The target is the BOS complex subunit NOMO1-like protein of the gibbon Hylobates moloch, possibly a single domain of it.

Target sequence: MGFSVIGRVLNGPEGDGVPEAVVTLNNQIKVKTKADGSFRLENITTGTYTIHAQKEHLYFETVTIKIAPNTPQLADIIATG

Its site combined beta strands and adjoining loops, and was contacted by CDR2 and CDR3 of a nanobody.

Starting nanobody: QVQLVESGGGSVQAGGSLRLSCAASGYTLSSYPVGWFRQAPGKEREGVAALYSGYDATYYADSVKGRFTVSLDNAKNTVYLQMNSLKPEDTALYYCAASRSRGLPGSRAKYYDYWGQGTQVTVSA

Folding the sequences together gives this model.
């Protein structure tokens, strides 16, 4: 059984949350962000993952992250444009 | 005052290795995203690797994946770029940069607030 991980998708480092972005973990697990850009991934186990977001007209790079039970908050996912 | 000082550049033959260092003063690098950028003559500055150690997040450009590794020595407040299997196309001025962002700015130079002066890497065929 896994644990929950939360994060946010932002339109720039000091930008607004990006609603309805699709966040993909390991090219398999997908969730959509809420109106404020926040998202939650369920049943995640400790490990190394790739993560990226997708939204029409915005660009995101794929990032490698390590997820552990004691760090349930991810670094913000930031659009370039 | 934040200062970033790169070192470790030089000339090497293709297939060789170099390790770049970026020592910081005025800020704790483990608290900020840190990136390595490079610029070849006549080209745009491009991001090659980045690290946000507090979140264990890393980014690598496709052109360097598997060859370059970014790491941090918290005790020395120094970030490294280990460059293996170097190619002539890796020839460039390499910059260390740091950001106040809460997310990894990756290859996006405009999101980095502090910059070093660069160290030259030259890879000959």
């Amino acid at each position: 059984m896994g644990f929950s991980v939360i994060g946010r998708v932002l339109n720039g480092p000091e930008g607004d949350g990006v609603p309805e972005a699709v966040v993909t973990l390991n090219n398999q697990i997908k969730v959509k962000t809420k109106a404020d850009g926040s998202f939650r991934l369920e049943n995640i186990t400790t490990g190394t993952y790739t993560i990226h977001a997708q939204k029409e007209h915005l660009y995101f790079e794929t990032v490698t992250i390590k997820i552990a039970p004691n760090t349930p908050q991810l670094a913000d996912i930031i659009a370039t444009g | 005052q934040v200062q970033l000082v790169e070192s470790g550049g030089g000339s090497v033959q293709a297939g060789g290795s170099l390790r770049l260092s970026c020592a910081a003063s005025g800020y704790t690098l483990s608290s900020y995203p840190v990136g390595w950028f490079r610029q070849a003559p006549g080209k745009e500055r491009e991001g090659v690797a980045a690290l946000y150690s507090g979140y264990d997040a890393t980014y690598y450009a496709d052109s360097v994946k598997g060859r370059f590794t970014v790491s941090l020595d918290n005790a020395k407040n120094t970030v490294y770029l280990q460059m293996n299997s170097l190619k002539p196309e890796d020839t460039a001025l390499y910059y260390c940069a740091a950001s106040r962002s809460r997310g990894l700015p990756g290859s996006r130079a405009k999101y980095y607030d502090y910059w070093g002066q660069g160290t030259q890497v030259t890879v000959s065929a």

Residues are numbered sequentially along each chain, without an antibody numbering scheme. Every structure and binding outcome here came from computation rather than experiment. Each variant was built from and compared with the parent sequence, the best design up to that point.

## Variant 1: T58W/G103S

Introduced into the binder, T58W/G103S gave a lower predicted affinity. In CDR2, T58 had made a backbone hydrogen bond with target T64, while G103 in CDR3 only grazed target A75, D76 and I78. The variant could not be placed reliably, leaving the loss unexplained, and the parent sequence stayed.

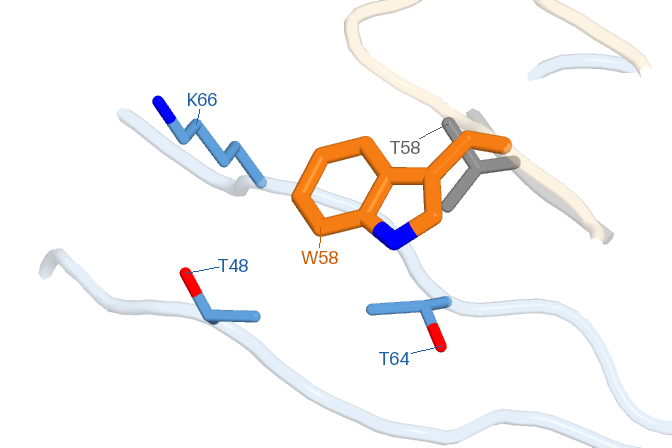
T58W near target T48, T64 and K66, with the old side chain gray, the new one orange and target residues blue. These views use one predicted model apiece and draw its polar contacts as dashes; the description keeps to bonds found in a majority of the models.

## Variant 2: R102M/L104H

With R102M/L104H, the target was predicted to find the binder a far looser partner. In CDR3, R102 had formed a salt bridge and a backbone hydrogen bond with target D76, and L104 had rested against target V63. No dependable pose emerged, though polar histidine may suit a valine surface poorly. Both mutations were dropped.

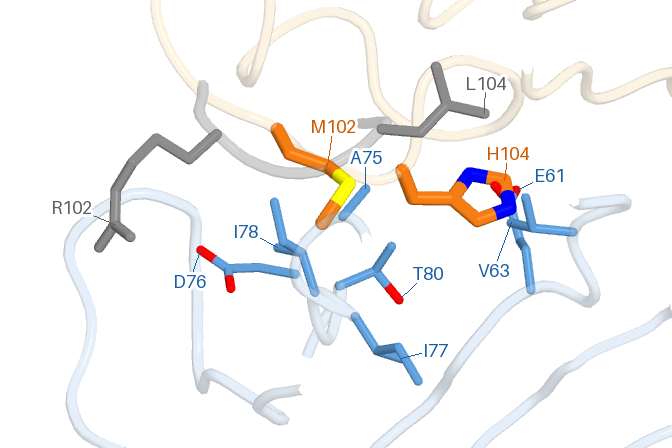
R102M/L104H laid onto the parent's pose, near target V63, D76 and I77.

## Variant 3: T58W/Y59R

The T58W/Y59R form gripped the target more tightly in the model. W58 kept the backbone bond to target T64 and added packing against target T48 and T64. R59 replaced tyrosine's packing on target E61 with a salt bridge, and binder L104 gained contacts with target A75, D76 and I77. Broader strand coverage and charge pairing could both have helped. This became the parent sequence.

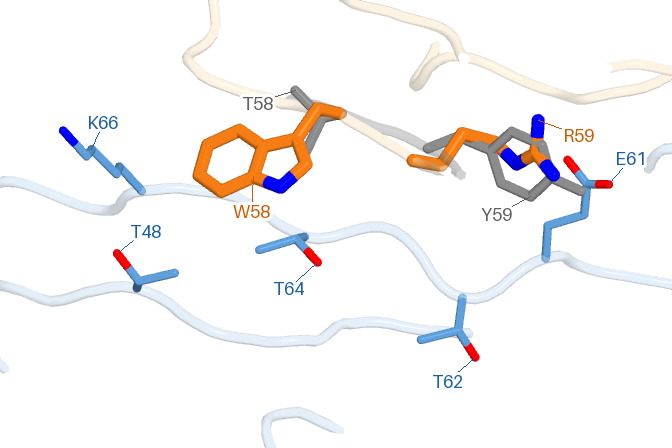
T58W/Y59R beside target T48, E61 and T64.

## Variant 4: D56E/W58T

Introducing D56E/W58T decreased the predicted affinity. In CDR2, E56 gained a salt bridge to target K66 but lost aspartate's backbone bond to it, which binder Y55 took over. T58 gave up the tryptophan's packing on target T48 and T64, a loss the new charge pair may not have repaid. The pair was discarded.

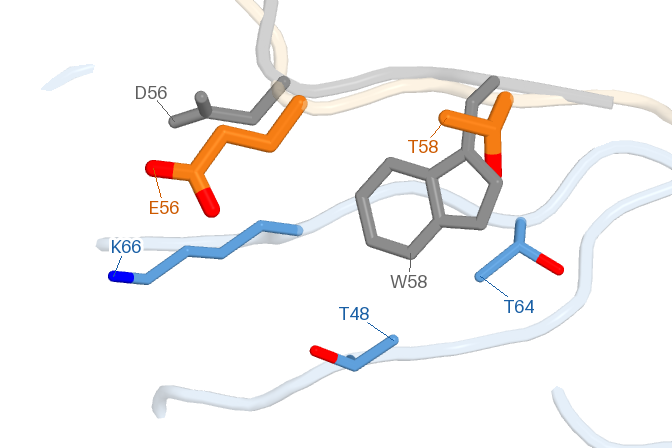
D56E/W58T beside target T48, T64 and K66.

## Variant 5: Y55L/R102N

Y55L/R102N compromised the computed affinity. The Y55 ring in CDR2 had covered target L74 and A75, whereas the smaller leucine reached only A75. N102 bonded to the backbone of target D76, which R102 now only brushed. Reduced nonpolar coverage was a plausible cause, and neither mutation was kept.

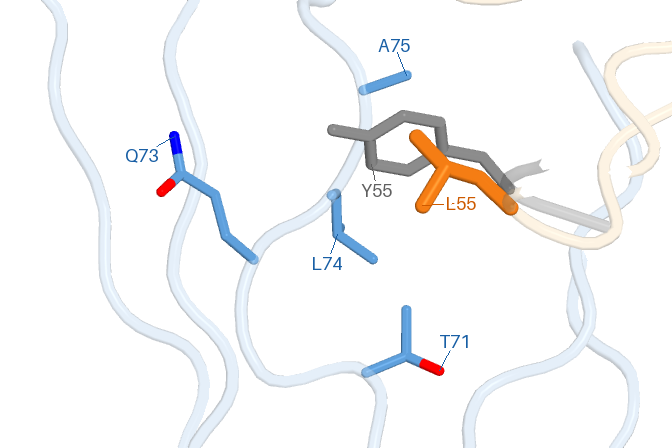
Y55L beside target L74 and A75.

## Variant 6: S101T/G106H

S101T/G106H made the binder a tighter predicted partner. Both CDR3 positions had been at the fringe of the interface. T101, with its extra methyl group, now packed against target P13. H106 lay against the target's Y59, E61 and T80 and hydrogen-bonded to T80, as did binder R108 and K110. Filling unused space probably helped, and the pair entered the parent sequence together.

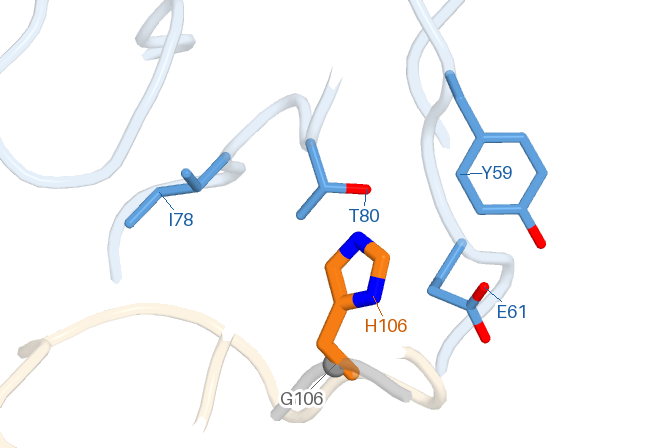
G106H beside target Y59, E61 and T80.

## Variant 7: L104M/P105L

The L104M/P105L form was predicted to grip far less tightly. M104 still touched target V63 and I77 but lost leucine's contact with A75 and its backbone bond to D76. L105 met target V63 as proline had, and binder H106 shifted toward target I78. Replacing a branched side chain and a rigid proline may have loosened the loop. The parent sequence stood.

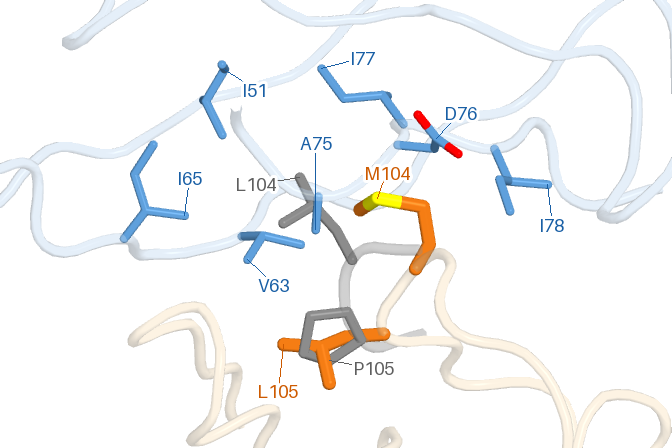
L104M/P105L beside target V63, A75, D76 and I77.

## Variant 8: G103S

Introducing G103S increased the predicted affinity. Serine packed on target I78, which glycine had only skimmed, and binder R102 regained its backbone bond to target D76. Binder H106 traded target Y59, E61 and its T80 hydrogen bond for I78, so those contacts were apparently dispensable. A small side chain may have filled a gap and steadied the loop. G103S was carried forward; like T58W, it had fared differently in variant 1, suggesting that context mattered.

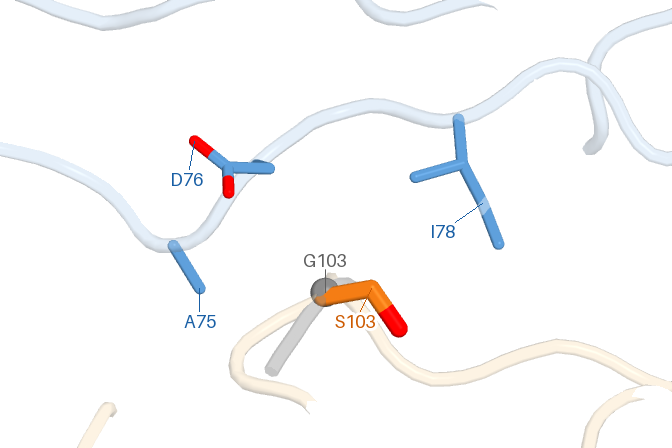
G103S beside target A75, D76 and I78.

## Variant 9: S107N

S107N gave a weaker modelled affinity. S107 in CDR3 had hydrogen-bonded to target E61 through both its backbone and its hydroxyl, and asparagine retained only the backbone bond. The short hydroxyl seemed better placed for the carboxylate than a longer amide, so serine stayed.

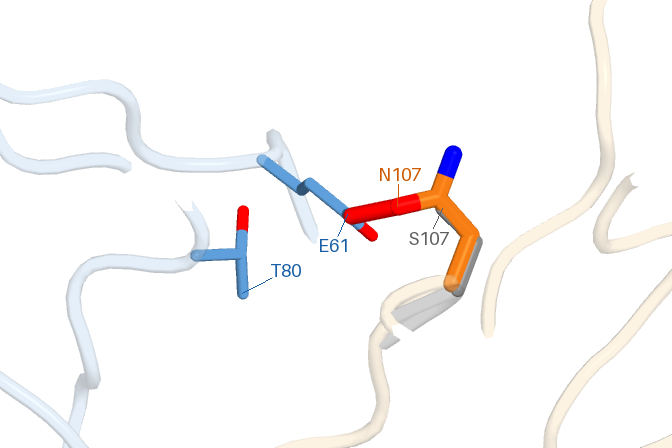
S107N beside target E61 and T80.

## Variant 10: Y52F

With Y52F, the target was expected to find the binder an essentially unchanged partner. Either ring packed against target A75 from CDR2, implying that the hydroxyl contributed little. The parent sequence kept its tyrosine.

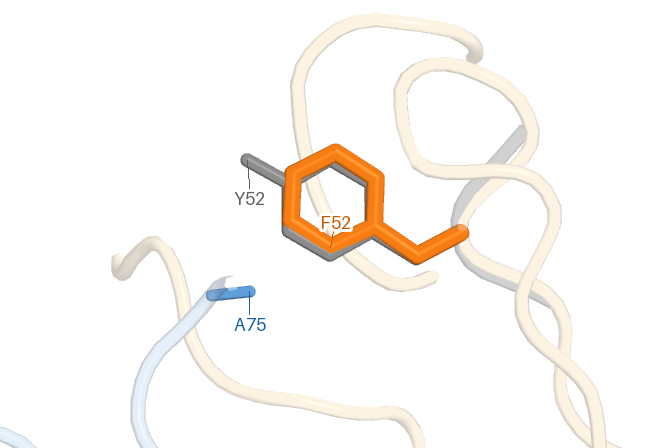
Y52F beside target A75.

## Variant 11: D56Y/L104I

The D56Y/L104I form held the target far less tightly in the prediction. Y56 kept its bond and packing with target K66 and added T71, while I104 preserved all of leucine's partners. Binder A57, P105 and Y111, however, lost contact with target I65, V63 and G12, respectively. Added bulk or altered branching may have disturbed the fit, and both mutations were rejected.

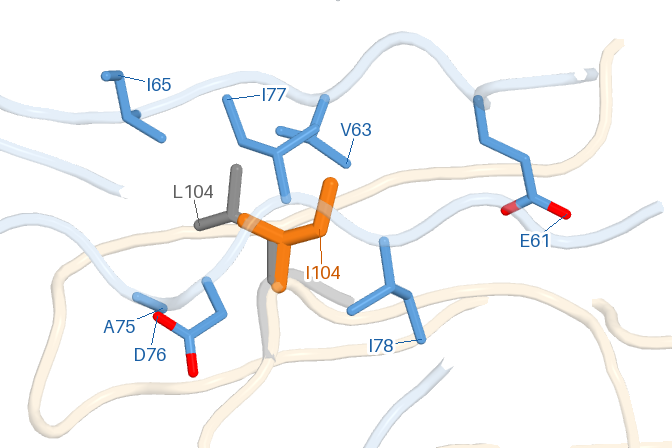
L104I beside target V63, A75, D76 and I77.

## Variant 12: A57Y/P105W

Introducing A57Y/P105W sharply decreased the predicted affinity. A57 in CDR2 had sat against target I65, and P105 against target V63. The model found no trustworthy pose, perhaps because large rings could not fit where these compact residues had been. Neither was adopted.

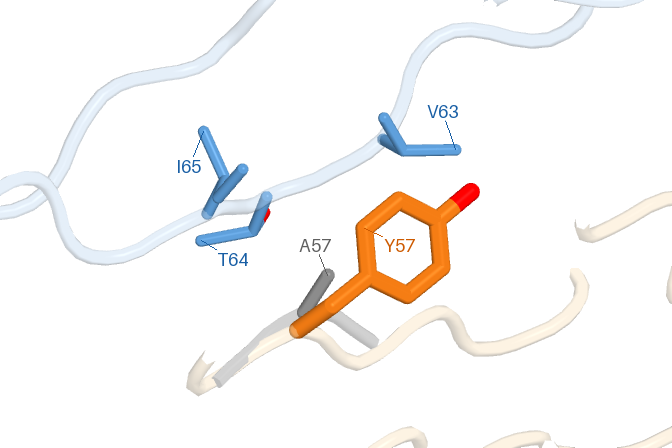
A57Y beside target V63, T64 and I65.

## Variant 13: S103A/L104R

S103A/L104R severely compromised the computed affinity. S103 had contacted target I78, and L104 the nonpolar patch of target V63, A75 and I77. Burying arginine's charge there would probably be costly, but with two mutations and an uncertain pose this remained an inference. The parent sequence stayed.

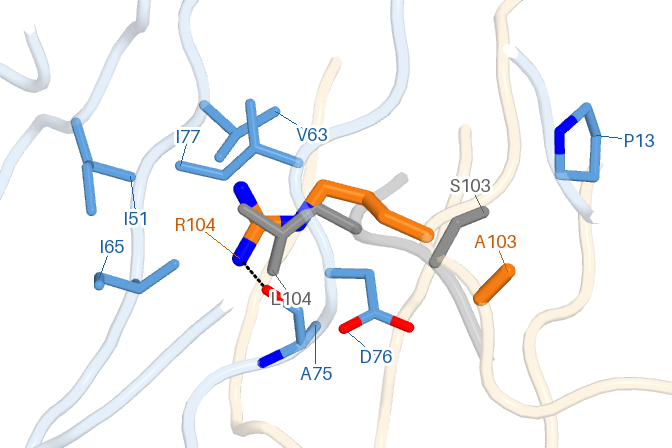
S103A/L104R near target V63, A75 and I77.

## Variant 14: D56N/R59I

D56N/R59I left the binder about as tight a predicted partner as before. N56 reproduced aspartate's backbone bond and packing with target K66, and I59 packed on target E61 without a salt bridge. Neither charge appeared essential, which hinted that tryptophan had mattered more in variant 3. The pair was not carried forward.

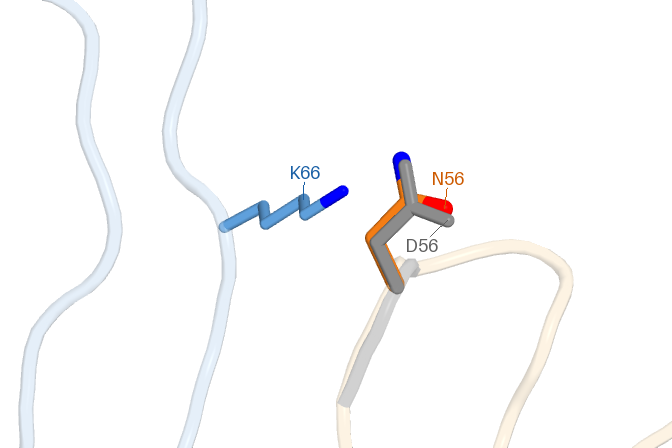
D56N beside target K66.

## Variant 15: A57V

The A57V form had a far weaker modelled grip. Valine kept the contact with target I65 and reached target V63, as did binder R59, but binder P105 lost its own contact with V63. Two extra methyl groups may have crowded CDR3 away from the strand. Alanine was retained.

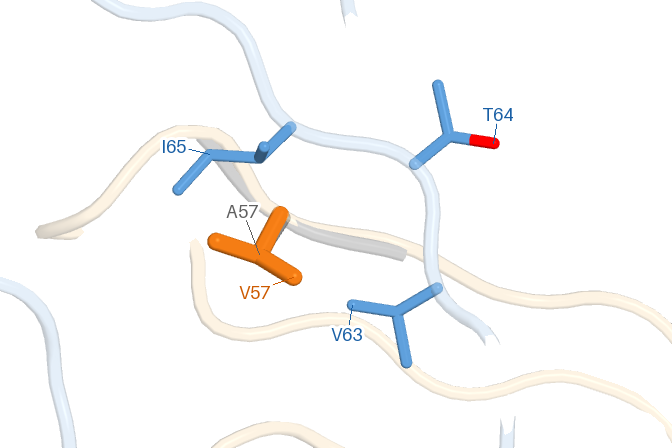
A57V beside target V63, T64 and I65.

## Variant 16: Y52L/Y111F

Introducing Y52L/Y111F lowered the predicted affinity. L52 scarcely reached target A75, whereas F111 in CDR3 preserved tyrosine's packing on target G12, P13 and I78. Since phenylalanine had been tolerated at position 52, losing that ring was the likelier cause, though it was not tested alone. The parent sequence stood.

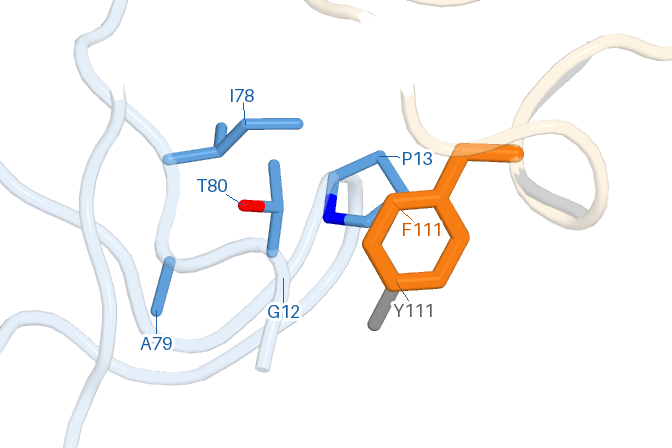
Y111F beside target G12, P13 and I78.

## Variant 17: S103K

S103K gave a greatly reduced predicted affinity. Lysine kept the contact with target I78, added P13 and formed a salt bridge with D76, but it approached the positively charged target R8. Binder T101 also lost target P13, and binder Y111 lost target G12. Repulsion and crowding probably outweighed the gains, so serine remained.

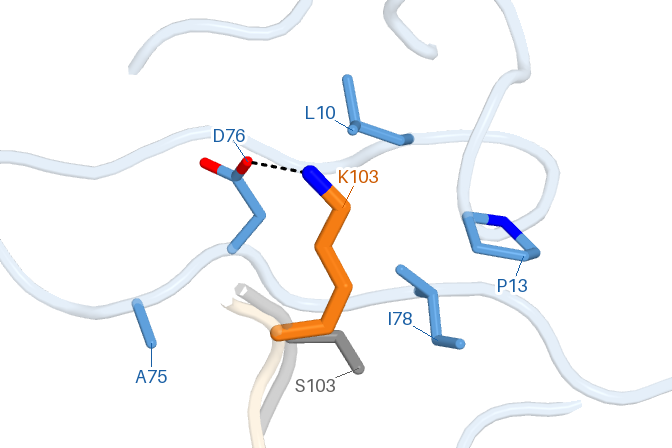
S103K beside target P13, D76 and I78.

## Variant 18: S107K

With S107K, the target was predicted to find the binder a much looser partner. Lysine kept the backbone bond to target E61 and packed against it, but made no salt bridge to replace the hydroxyl's bond. Binder W58, P105 and H106 lost contact with target K66, V63 and I78, respectively, suggesting a wider disturbance. The mutation was dropped.

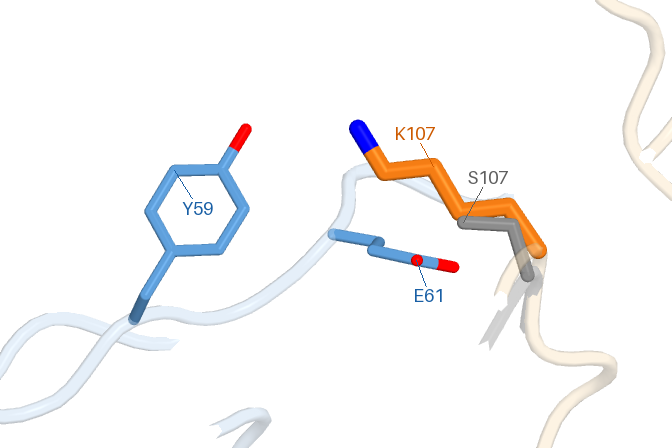
S107K beside target Y59 and E61.

## Variant 19: D56G/W58I

The D56G/W58I form gripped less tightly in the model. G56 lost its hold on target K66, although binder Y55 picked up the backbone bond. I58 kept its backbone bond to target T64 but none of tryptophan's packing on T48, T64 and K66. As in variant 4, lost aromatic coverage was a plausible cause, and the parent sequence stayed.

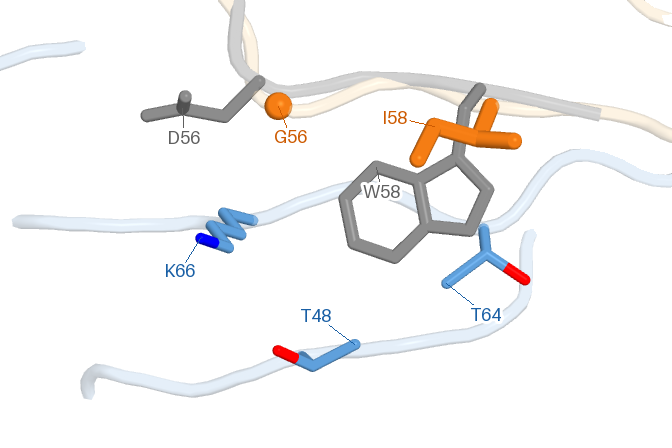
D56G/W58I beside target T48, T64 and K66.

## What the predictions favored

The best design was variant 8, carrying T58W/Y59R/S101T/G103S/G106H. It was predicted to bind far better than the starting nanobody, with a confidently modelled interface.

Final sequence: QVQLVESGGGSVQAGGSLRLSCAASGYTLSSYPVGWFRQAPGKEREGVAALYSGYDAWRYADSVKGRFTVSLDNAKNTVYLQMNSLKPEDTALYYCAASRTRSLPHSRAKYYDYWGQGTQVTVSA

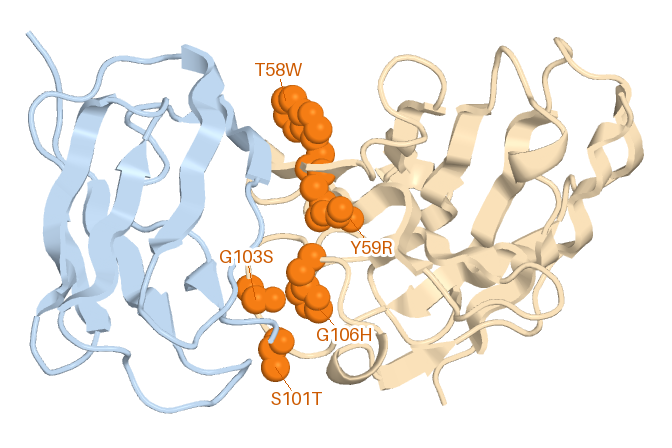
The final complex, with the target pale blue, the binder pale orange and side chains that differ from the start as orange spheres.

In CDR2, the predictions favored backbone pairing with target T64 and K66, with W58 covering that strand and a small alanine at 57 against target I65. Aromatic rings at 52 and 55 appeared to suit target A75 and L74, while the charges at 56 and 59 seemed optional.

In CDR3, they favored L104 and P105 on the nonpolar surface around target V63, backbone bonds to target D76, and serine at both 103, against target I78, and 107, bonded to target E61. T101, H106 and Y111 extended the contact over target P13, I78 and T80.

The changes to avoid were larger side chains at 57 and 107, lysine at 103, and probably any replacement of L104, although that position was never mutated alone. Throughout, close fit was a better guide to predicted affinity than an added salt bridge.